The target was a DUF2442 domain-containing protein from Hyphomicrobiales. The site on it brought together the N-terminal tail, a stretch of loops and strands, and the start of a helix.

Target sequence: MKRPLHILTAEAVIPGVLKVVWSDGYEGIVDIRGLMKAGPVFKPLQDADYFRSVKVDAFGHSIYWGEEYAEDVDFGCDRLREMAEDQAALLAKAS

The starting binder was a 113-residue nanobody: QVQLQESGGGLVQPGGSLRLSCAASGTIVNSYTMGWYRQAPGKERELVASITSDGVTYYAESVEGRFTISRDNVKNTLYLQMNSLKPEDTAMYYCRDYYYNSWGQGTQVTVSS

In silico complex, binder last:
């Protein structure tokens, strides 16, 4: 039985930028620096050490900071994938 | 954001059936993968079933053949039909969306002999 798309790993590349690997083999960069400037909910991520502490939940269906299942900052797997693909498409058009 | 609200849980005898509903407030249940999870006392939360935006389903081995996940995109509602219920199905059941990573508050299912 094939599980739906899920995250295998997520790690900080630089402050505000993640490298994410999904179960279908896609590897993508997700830049959230714009969200960190515009959204007060994301303000704690401006601390570079805190940003590096990103975790993948036990099912691979989200990334989060802080405690699992708490109402801390997180991103769902499908949102993160959409962001990665959208940002990659924008870079391809600009080149 | 999306808010999720489960309902339909209750007390049922072994062999009985229940249908859980997860109502989504907001625009979209049909654009993302959604899932049902459960957590029994003293155990870790586990994935029970999931359904993709194009209708592909997944079931945990322990429930396959007994549970059916479905969604109604007009009503923005996710369902879990649970048949042939067993005492080991007793748990708090949660729905989850995979885009906003929202969880519902849960609905209790208790199967007692």
């Amino acid at each position: 039985m094939k599980r739906p798309l899920h995250i295998l790993t997520a790690e900080a590349v630089i402050p505000g930028v993640l490298k994410v690997v999904w179960s279908d083999g896609y590897e993508g960069i997700v830049d959230i620096r714009g969200l960190m400037k515009a959204g007060p909910v994301f303000k704690p991520l401006q601390d570079a050490d805190y940003f590096r502490s990103v975790k993948v939940d036990a099912f691979g269906h989200s990334i989060y900071w802080g405690e699992e299942y708490a109402e801390d900052v997180d991103f769902g797997c499908d949102r993160l994938r959409e962001m990665a693909e959208d940002q990659a498409a924008l870079l391809a058009k600009a080149s | 954001q999306v808010q999720l609200q489960e309902s339909g849980g209750g007390l049922v005898q072994p062999g009985g059936s229940l249908r859980l509903s997860c109502a989504a407030s907001g625009t979209i249940v049909n654009s993302y993968t959604m899932g049902w999870y459960r957590q029994a006392p003293g155990k870790e939360r586990e994935l029970v079933a999931s359904i993709t935006s194009d209708g592909v389903t997944y079931y945990a081995e322990s429930v396959e053949g007994r549970f059916t996940i479905s969604r109604d995109n007009v009503k923005n509602t996710l369902y879990l039909q649970m048949n042939s219920l067993k005492p080991e199905d007793t748990a708090m059941y949660y729905c989850r969306d995979y885009y906003y990573n929202s969880w519902g508050q849960g609905t209790q299912v208790t199967v007692s002999s």

Residues were numbered sequentially along each chain, not by an antibody scheme. The nanobody's third complementarity-determining region (CDR3) met a largely polar target surface running from Asp57, His61 and Ser62 to the helix at Cys77 through Glu82. Its CDR2 lay against the target's tail, and its framework against target Phe59 and Tyr69. All structures and binding outcomes were computed predictions, not measurements. Each design was made from, and compared with, the best one so far, called the parent.

The first design had aspartate in place of Thr33 in CDR1 and histidine in place of Tyr99 in CDR3. The threonine's backbone had hydrogen-bonded to target Asp78. The tyrosine had rested on target Asp78, Arg79 and Glu82, hydrogen-bonding to Glu82 and, backbone to backbone, to Gly76. The design ranked worse. It could not be placed reliably on the target. A carboxylate near Asp78 or a smaller ring on the helix might have been responsible.

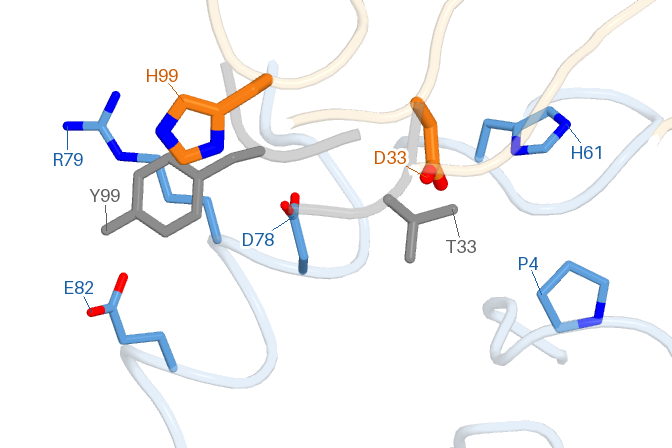
Aspartate in place of Thr33 and histidine in place of Tyr99, with old side chains gray, new ones orange, and target Pro4, His61, Asp78, Arg79 and Glu82 blue. Dashes in these pictures mark polar contacts in a single prediction; some don't hold up in repeat predictions, and the text doesn't count them.

Next came histidine in place of Arg96, a CDR3 residue that had formed a salt bridge with target Asp57 and a hydrogen bond to Ser62. This mutation was predicted to be harmful. No dependable pose emerged, but histidine, shorter and mostly neutral, probably could not sustain the salt bridge.

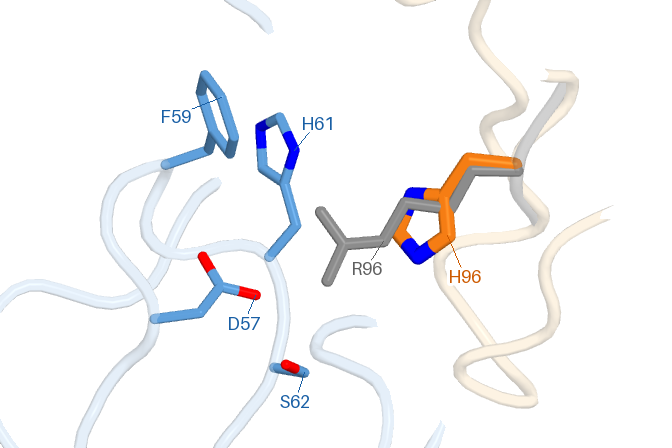
Histidine in place of Arg96, overlaid on the parent's pose near target Asp57, Phe59, His61 and Ser62.

The third design put leucine in place of both Tyr32 in CDR1 and Tyr98 in CDR3. Tyr32 had only grazed target Asp78. Tyr98 had leaned on and hydrogen-bonded to target His61, while pairing its backbone with those of Cys77 and Asp78. The design ranked far better and became the parent. Leu32 made no lasting contact, whereas Leu98 kept the packing and backbone pairing. In the framework, Tyr37 and Leu47 now settled against target His61, and Arg45 against target Phe59. A smaller residue at 98 may have let the framework close in, although neither mutation was tested alone.

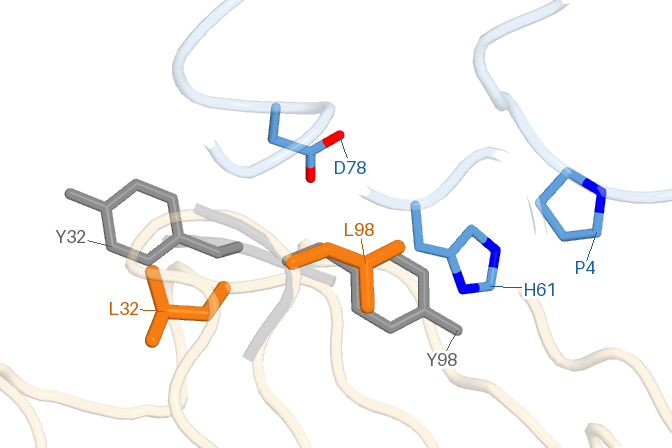
Leucine in place of Tyr32 and Tyr98, with target Pro4, His61 and Asp78.

Phenylalanine in place of Tyr99 was then combined with serine in place of Asn101, also in CDR3. The tyrosine had lain along the target helix, bonded to Glu82, and the asparagine had touched target Ser62 and hydrogen-bonded to Asp74. Together they were expected to hurt greatly. The pose was uncertain. Removing the hydroxyl and shortening the other side chain plausibly cost the bonds to both acidic residues.

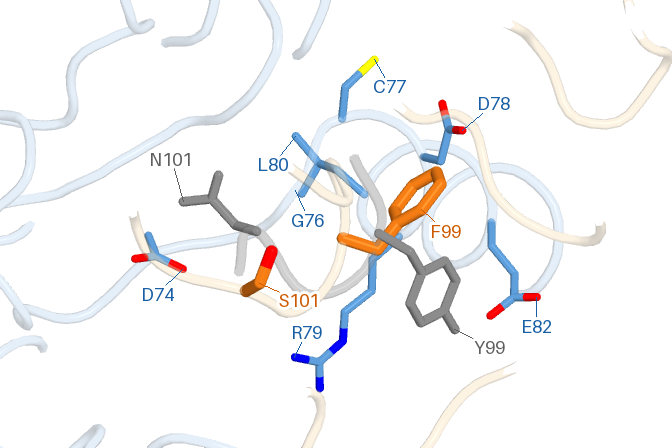
Phenylalanine in place of Tyr99 and serine in place of Asn101, overlaid on the parent's pose near target Asp74, Asp78, Arg79 and Glu82.

Another design carried tryptophan in place of Tyr58 in CDR2 and asparagine in place of Leu98. The tyrosine had rested on target Arg3 and Pro4, and the leucine on target His61. It ranked far worse. Trp58 kept the same partners. Asn98 retained the backbone pairing but left His61 to hydrogen-bond with target Asp78, and binder Arg96 gained a bond to the His61 backbone. Meanwhile, the framework lost its packing of Tyr37 on His61 and of Arg45 on Phe59. The new polar bonds apparently did not repay the lost packing, though the tryptophan may have shared the blame.

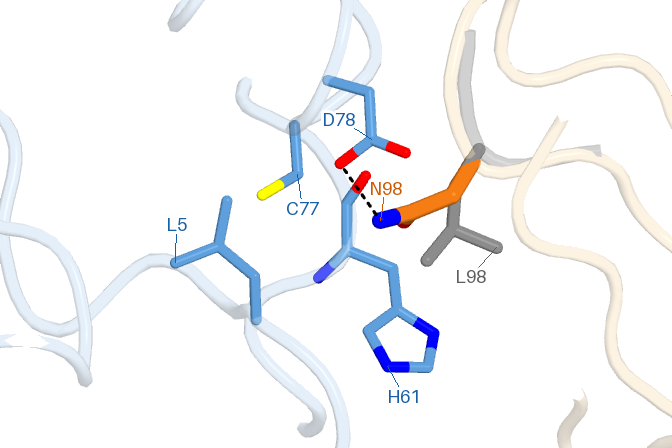
Asparagine in place of Leu98, with target Leu5, His61, Cys77 and Asp78.

Glycine was tried in place of Ser50, a CDR2 residue that had just brushed target Pro4. The prediction was that this would hurt. Gly50 held no stable contact, and binder Tyr99 lost its backbone bond to target Gly76, perhaps because a more flexible strand shifted the binder's seating.

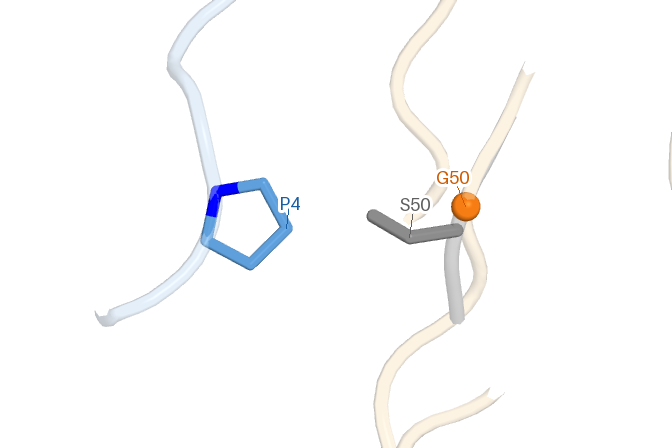
Glycine in place of Ser50, beside target Pro4.

The seventh design had leucine in place of Thr33, which had hydrogen-bonded to target Asp78. It was predicted to be very harmful, and no trustworthy complex was obtained. A bulkier side chain without a hydroxyl probably suited this acidic spot poorly.

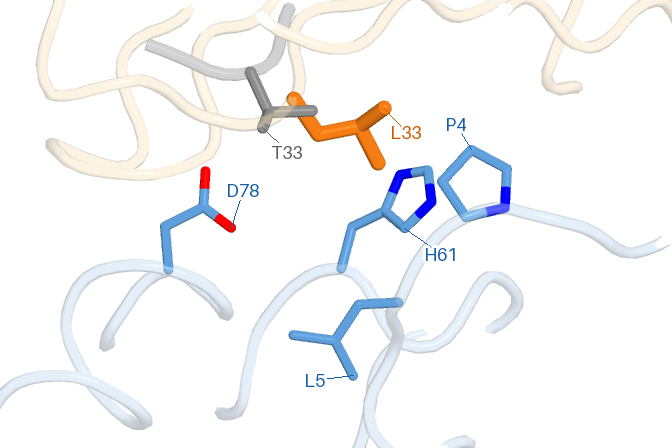
Leucine in place of Thr33, with target Pro4, Leu5, His61 and Asp78.

Leucine was also tested in place of Tyr100, a CDR3 residue in only marginal contact with target Asp74. This design ranked far worse and had no reliable pose. The contacts did not explain the loss; the ring may have supported the shape of the loop.

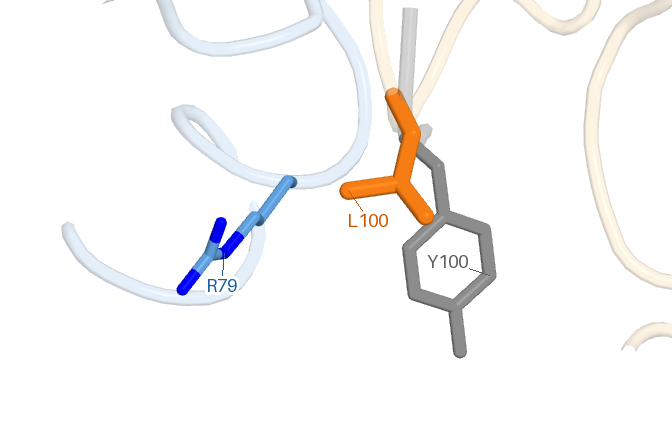
Leucine in place of Tyr100, overlaid on the parent's pose near target Arg79.

Alanine in place of Ser50, at the edge of target Pro4, was paired with aspartate in place of Tyr99, which had covered target Asp78, Arg79 and Glu82. Severe harm was predicted, and the binder's position was unresolved. Aspartate would have removed the ring and set a negative charge near acidic residues, a likely penalty, although the alanine's share was unknown.

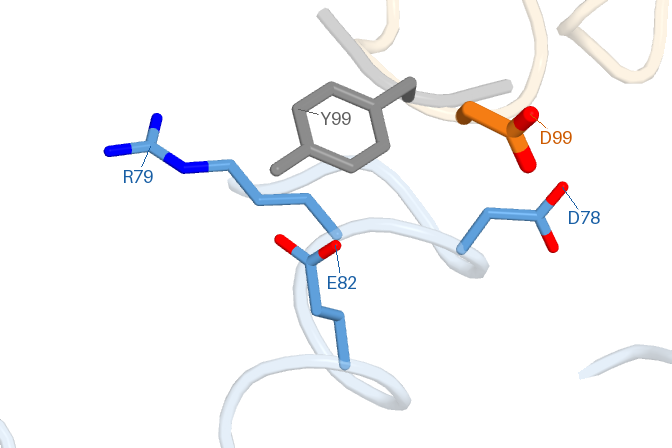
Aspartate in place of Tyr99, overlaid on the parent's pose near target Asp78, Arg79 and Glu82.

The tenth design combined tryptophan in place of Tyr58, which had lain on target Arg3 and Pro4, with histidine in place of Tyr100, which had scarcely reached target Asp74. It ranked far below the parent and could not be positioned with confidence. Each position had now been altered in two poor designs, but the tryptophan's own effect remained unseparated.

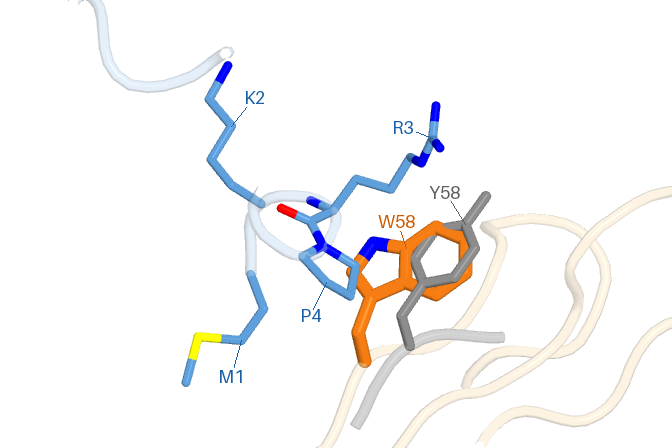
Tryptophan in place of Tyr58, with target Met1, Lys2, Arg3 and Pro4.

Asparagine was then put in place of Arg96, which in this parent lay against target His61 as well as bonding to Asp57 and Ser62. The mutation was expected to hurt badly. No clear pose was found; a short, neutral amide presumably lacked both the reach and the charge for Asp57.

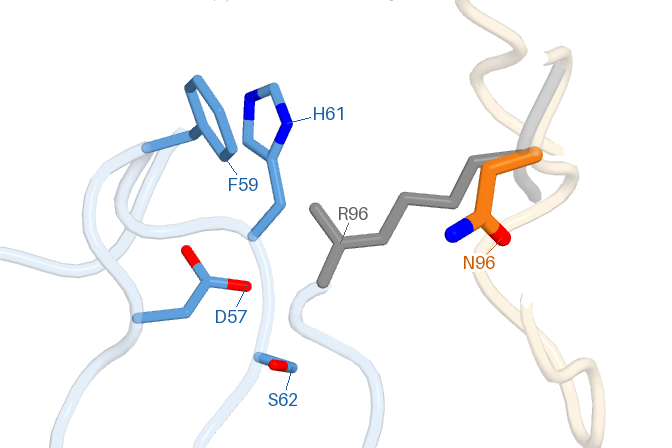
Asparagine in place of Arg96, overlaid on the parent's pose near target Asp57, Phe59, His61 and Ser62.

The following design had lysine in place of Arg96, facing the same target residues. It ranked worse. Lys96 made only glancing contact with Asp57, His61 and Ser62, although binder Asn101 gained packing on target Gly76. Positive charge alone therefore seemed insufficient without arginine's longer reach and flat, hydrogen-bonding guanidinium group.

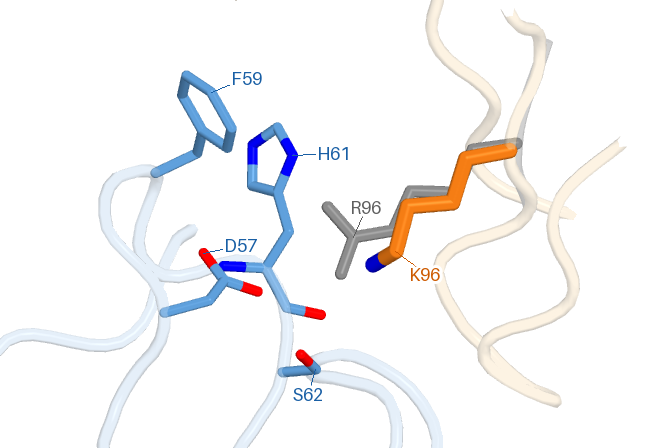
Lysine in place of Arg96, with target Asp57, Phe59, His61 and Ser62.

Glutamate was next introduced in place of Ser50, which had lightly touched target Pro4. It was predicted to be helpful and was carried forward. Glu50 packed against Pro4, formed a salt bridge with target Arg3 and hydrogen-bonded to target His61. The longer side chain appeared to span a gap that serine and glycine left open.

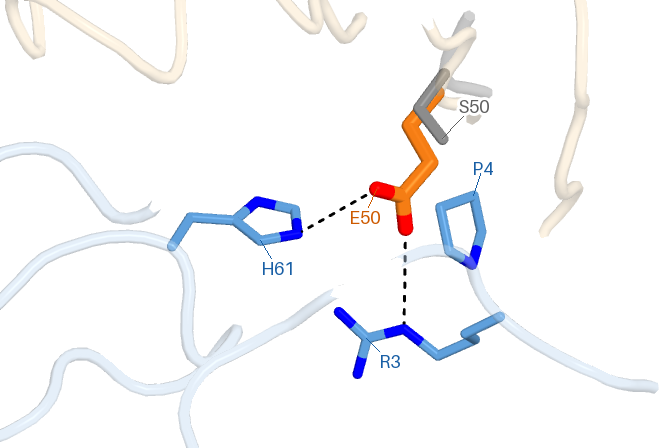
Glutamate in place of Ser50, with target Arg3, Pro4 and His61.

On this parent, asparagine was put in place of Ser31, a CDR1 residue that had skimmed target Asp78. The design ranked better and became the parent in turn. Asn31 had no persistent target contact, and binder Glu50 lost its salt bridge to target Arg3, so the contacts did not account for the gain.

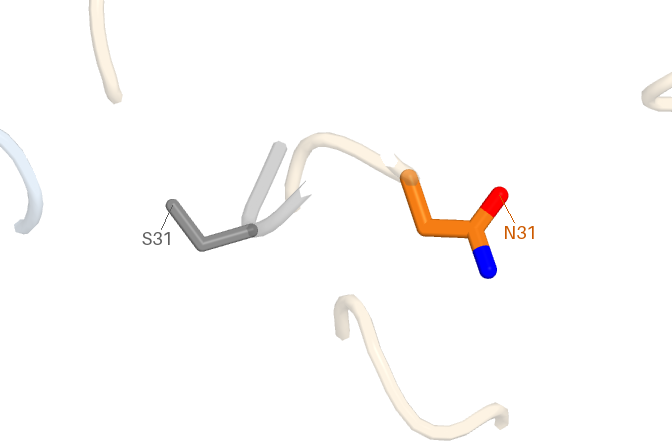
Asparagine in place of Ser31, with the earlier binder overlaid on the new pose and no target residue near enough to draw.

Valine in place of Thr52, a CDR2 residue resting on target Pro4, came together with glutamate in place of Tyr99, which still lay on the target helix and bonded to Glu82. The pair was predicted to be strongly harmful and gave no credible pose. Repulsion from target Asp78 and Glu82 was a plausible cause, though the valine could have contributed.

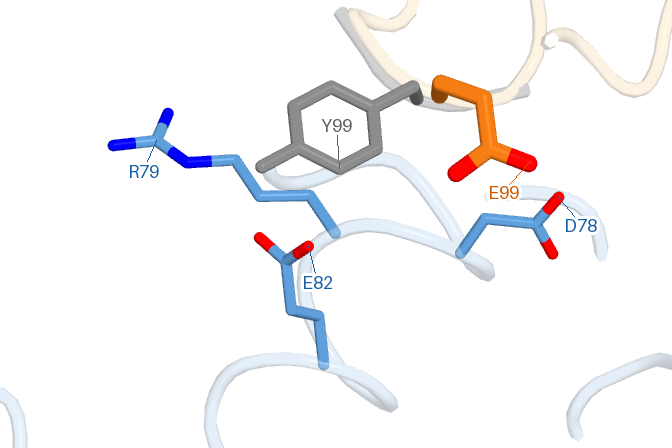
Glutamate in place of Tyr99, overlaid on the parent's pose near target Asp78, Arg79 and Glu82.

Tyrosine was tried in place of Arg96, the partner of target Asp57, His61 and Ser62. The result ranked far worse, with its placement in doubt. Like the other replacements here, a neutral ring probably could not reproduce the guanidinium's combination of charge and geometry.

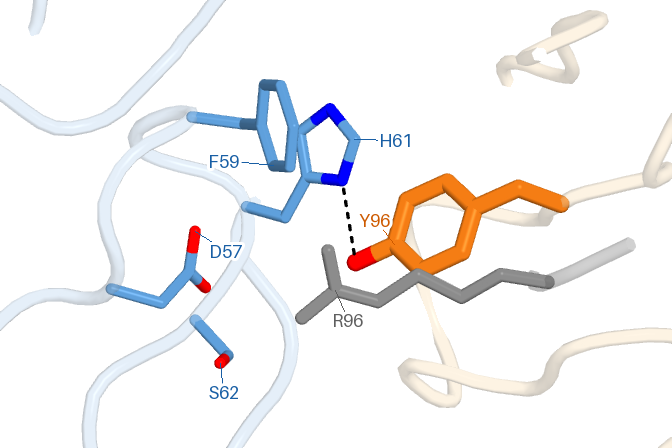
Tyrosine in place of Arg96, with target Asp57, Phe59, His61 and Ser62.

The best design overall thus carried asparagine in place of Ser31, leucine in place of Tyr32 and Tyr98, and glutamate in place of Ser50. It ranked far better than the starting nanobody, and its interface was predicted with confidence.

Its sequence was: QVQLQESGGGLVQPGGSLRLSCAASGTIVNNLTMGWYRQAPGKERELVAEITSDGVTYYAESVEGRFTISRDNVKNTLYLQMNSLKPEDTAMYYCRDLYYNSWGQGTQVTVSS

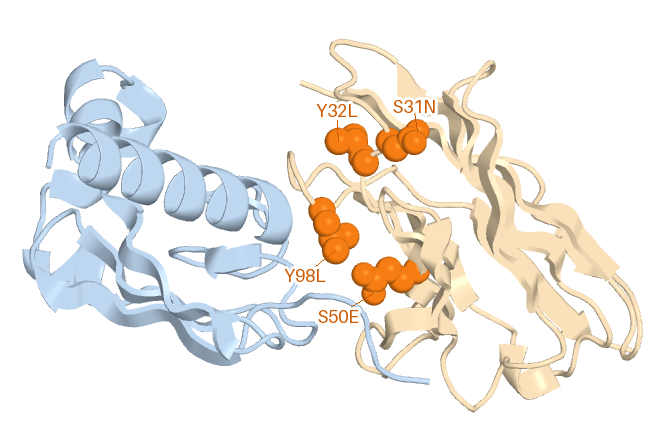
The whole final complex, with the target pale blue, the binder pale orange and the side chains that differ from the start as orange spheres.

Taken together, the predictions favored a binder anchored by CDR3. They preferred arginine at 96, facing target Asp57 and Ser62, over every alternative tried, including lysine. The best designs had a compact hydrophobic leucine at 98 against target His61, its backbone paired with Cys77 and Asp78. They also kept tyrosine at 99 on the target helix and asparagine at 101 beside target Asp74, although the evidence for these three positions came from paired mutations.

Around this core, the predictions favored a small, polar threonine at 33 by target Asp78 and a longer glutamate at 50 reaching target Pro4, where binder Thr52 and Tyr58 also lay. Framework Tyr37, Arg45, Leu47 and Trp103 covered target Phe59, His61 and Tyr69. Leu32 and Asn31 belonged to the best design without steadily touching the target. The predictions disfavored designs with an acidic residue at 99, asparagine at 98, leucine at 33 or glycine at 50, as well as those that gave up binder Tyr100, however little of the target it appeared to touch.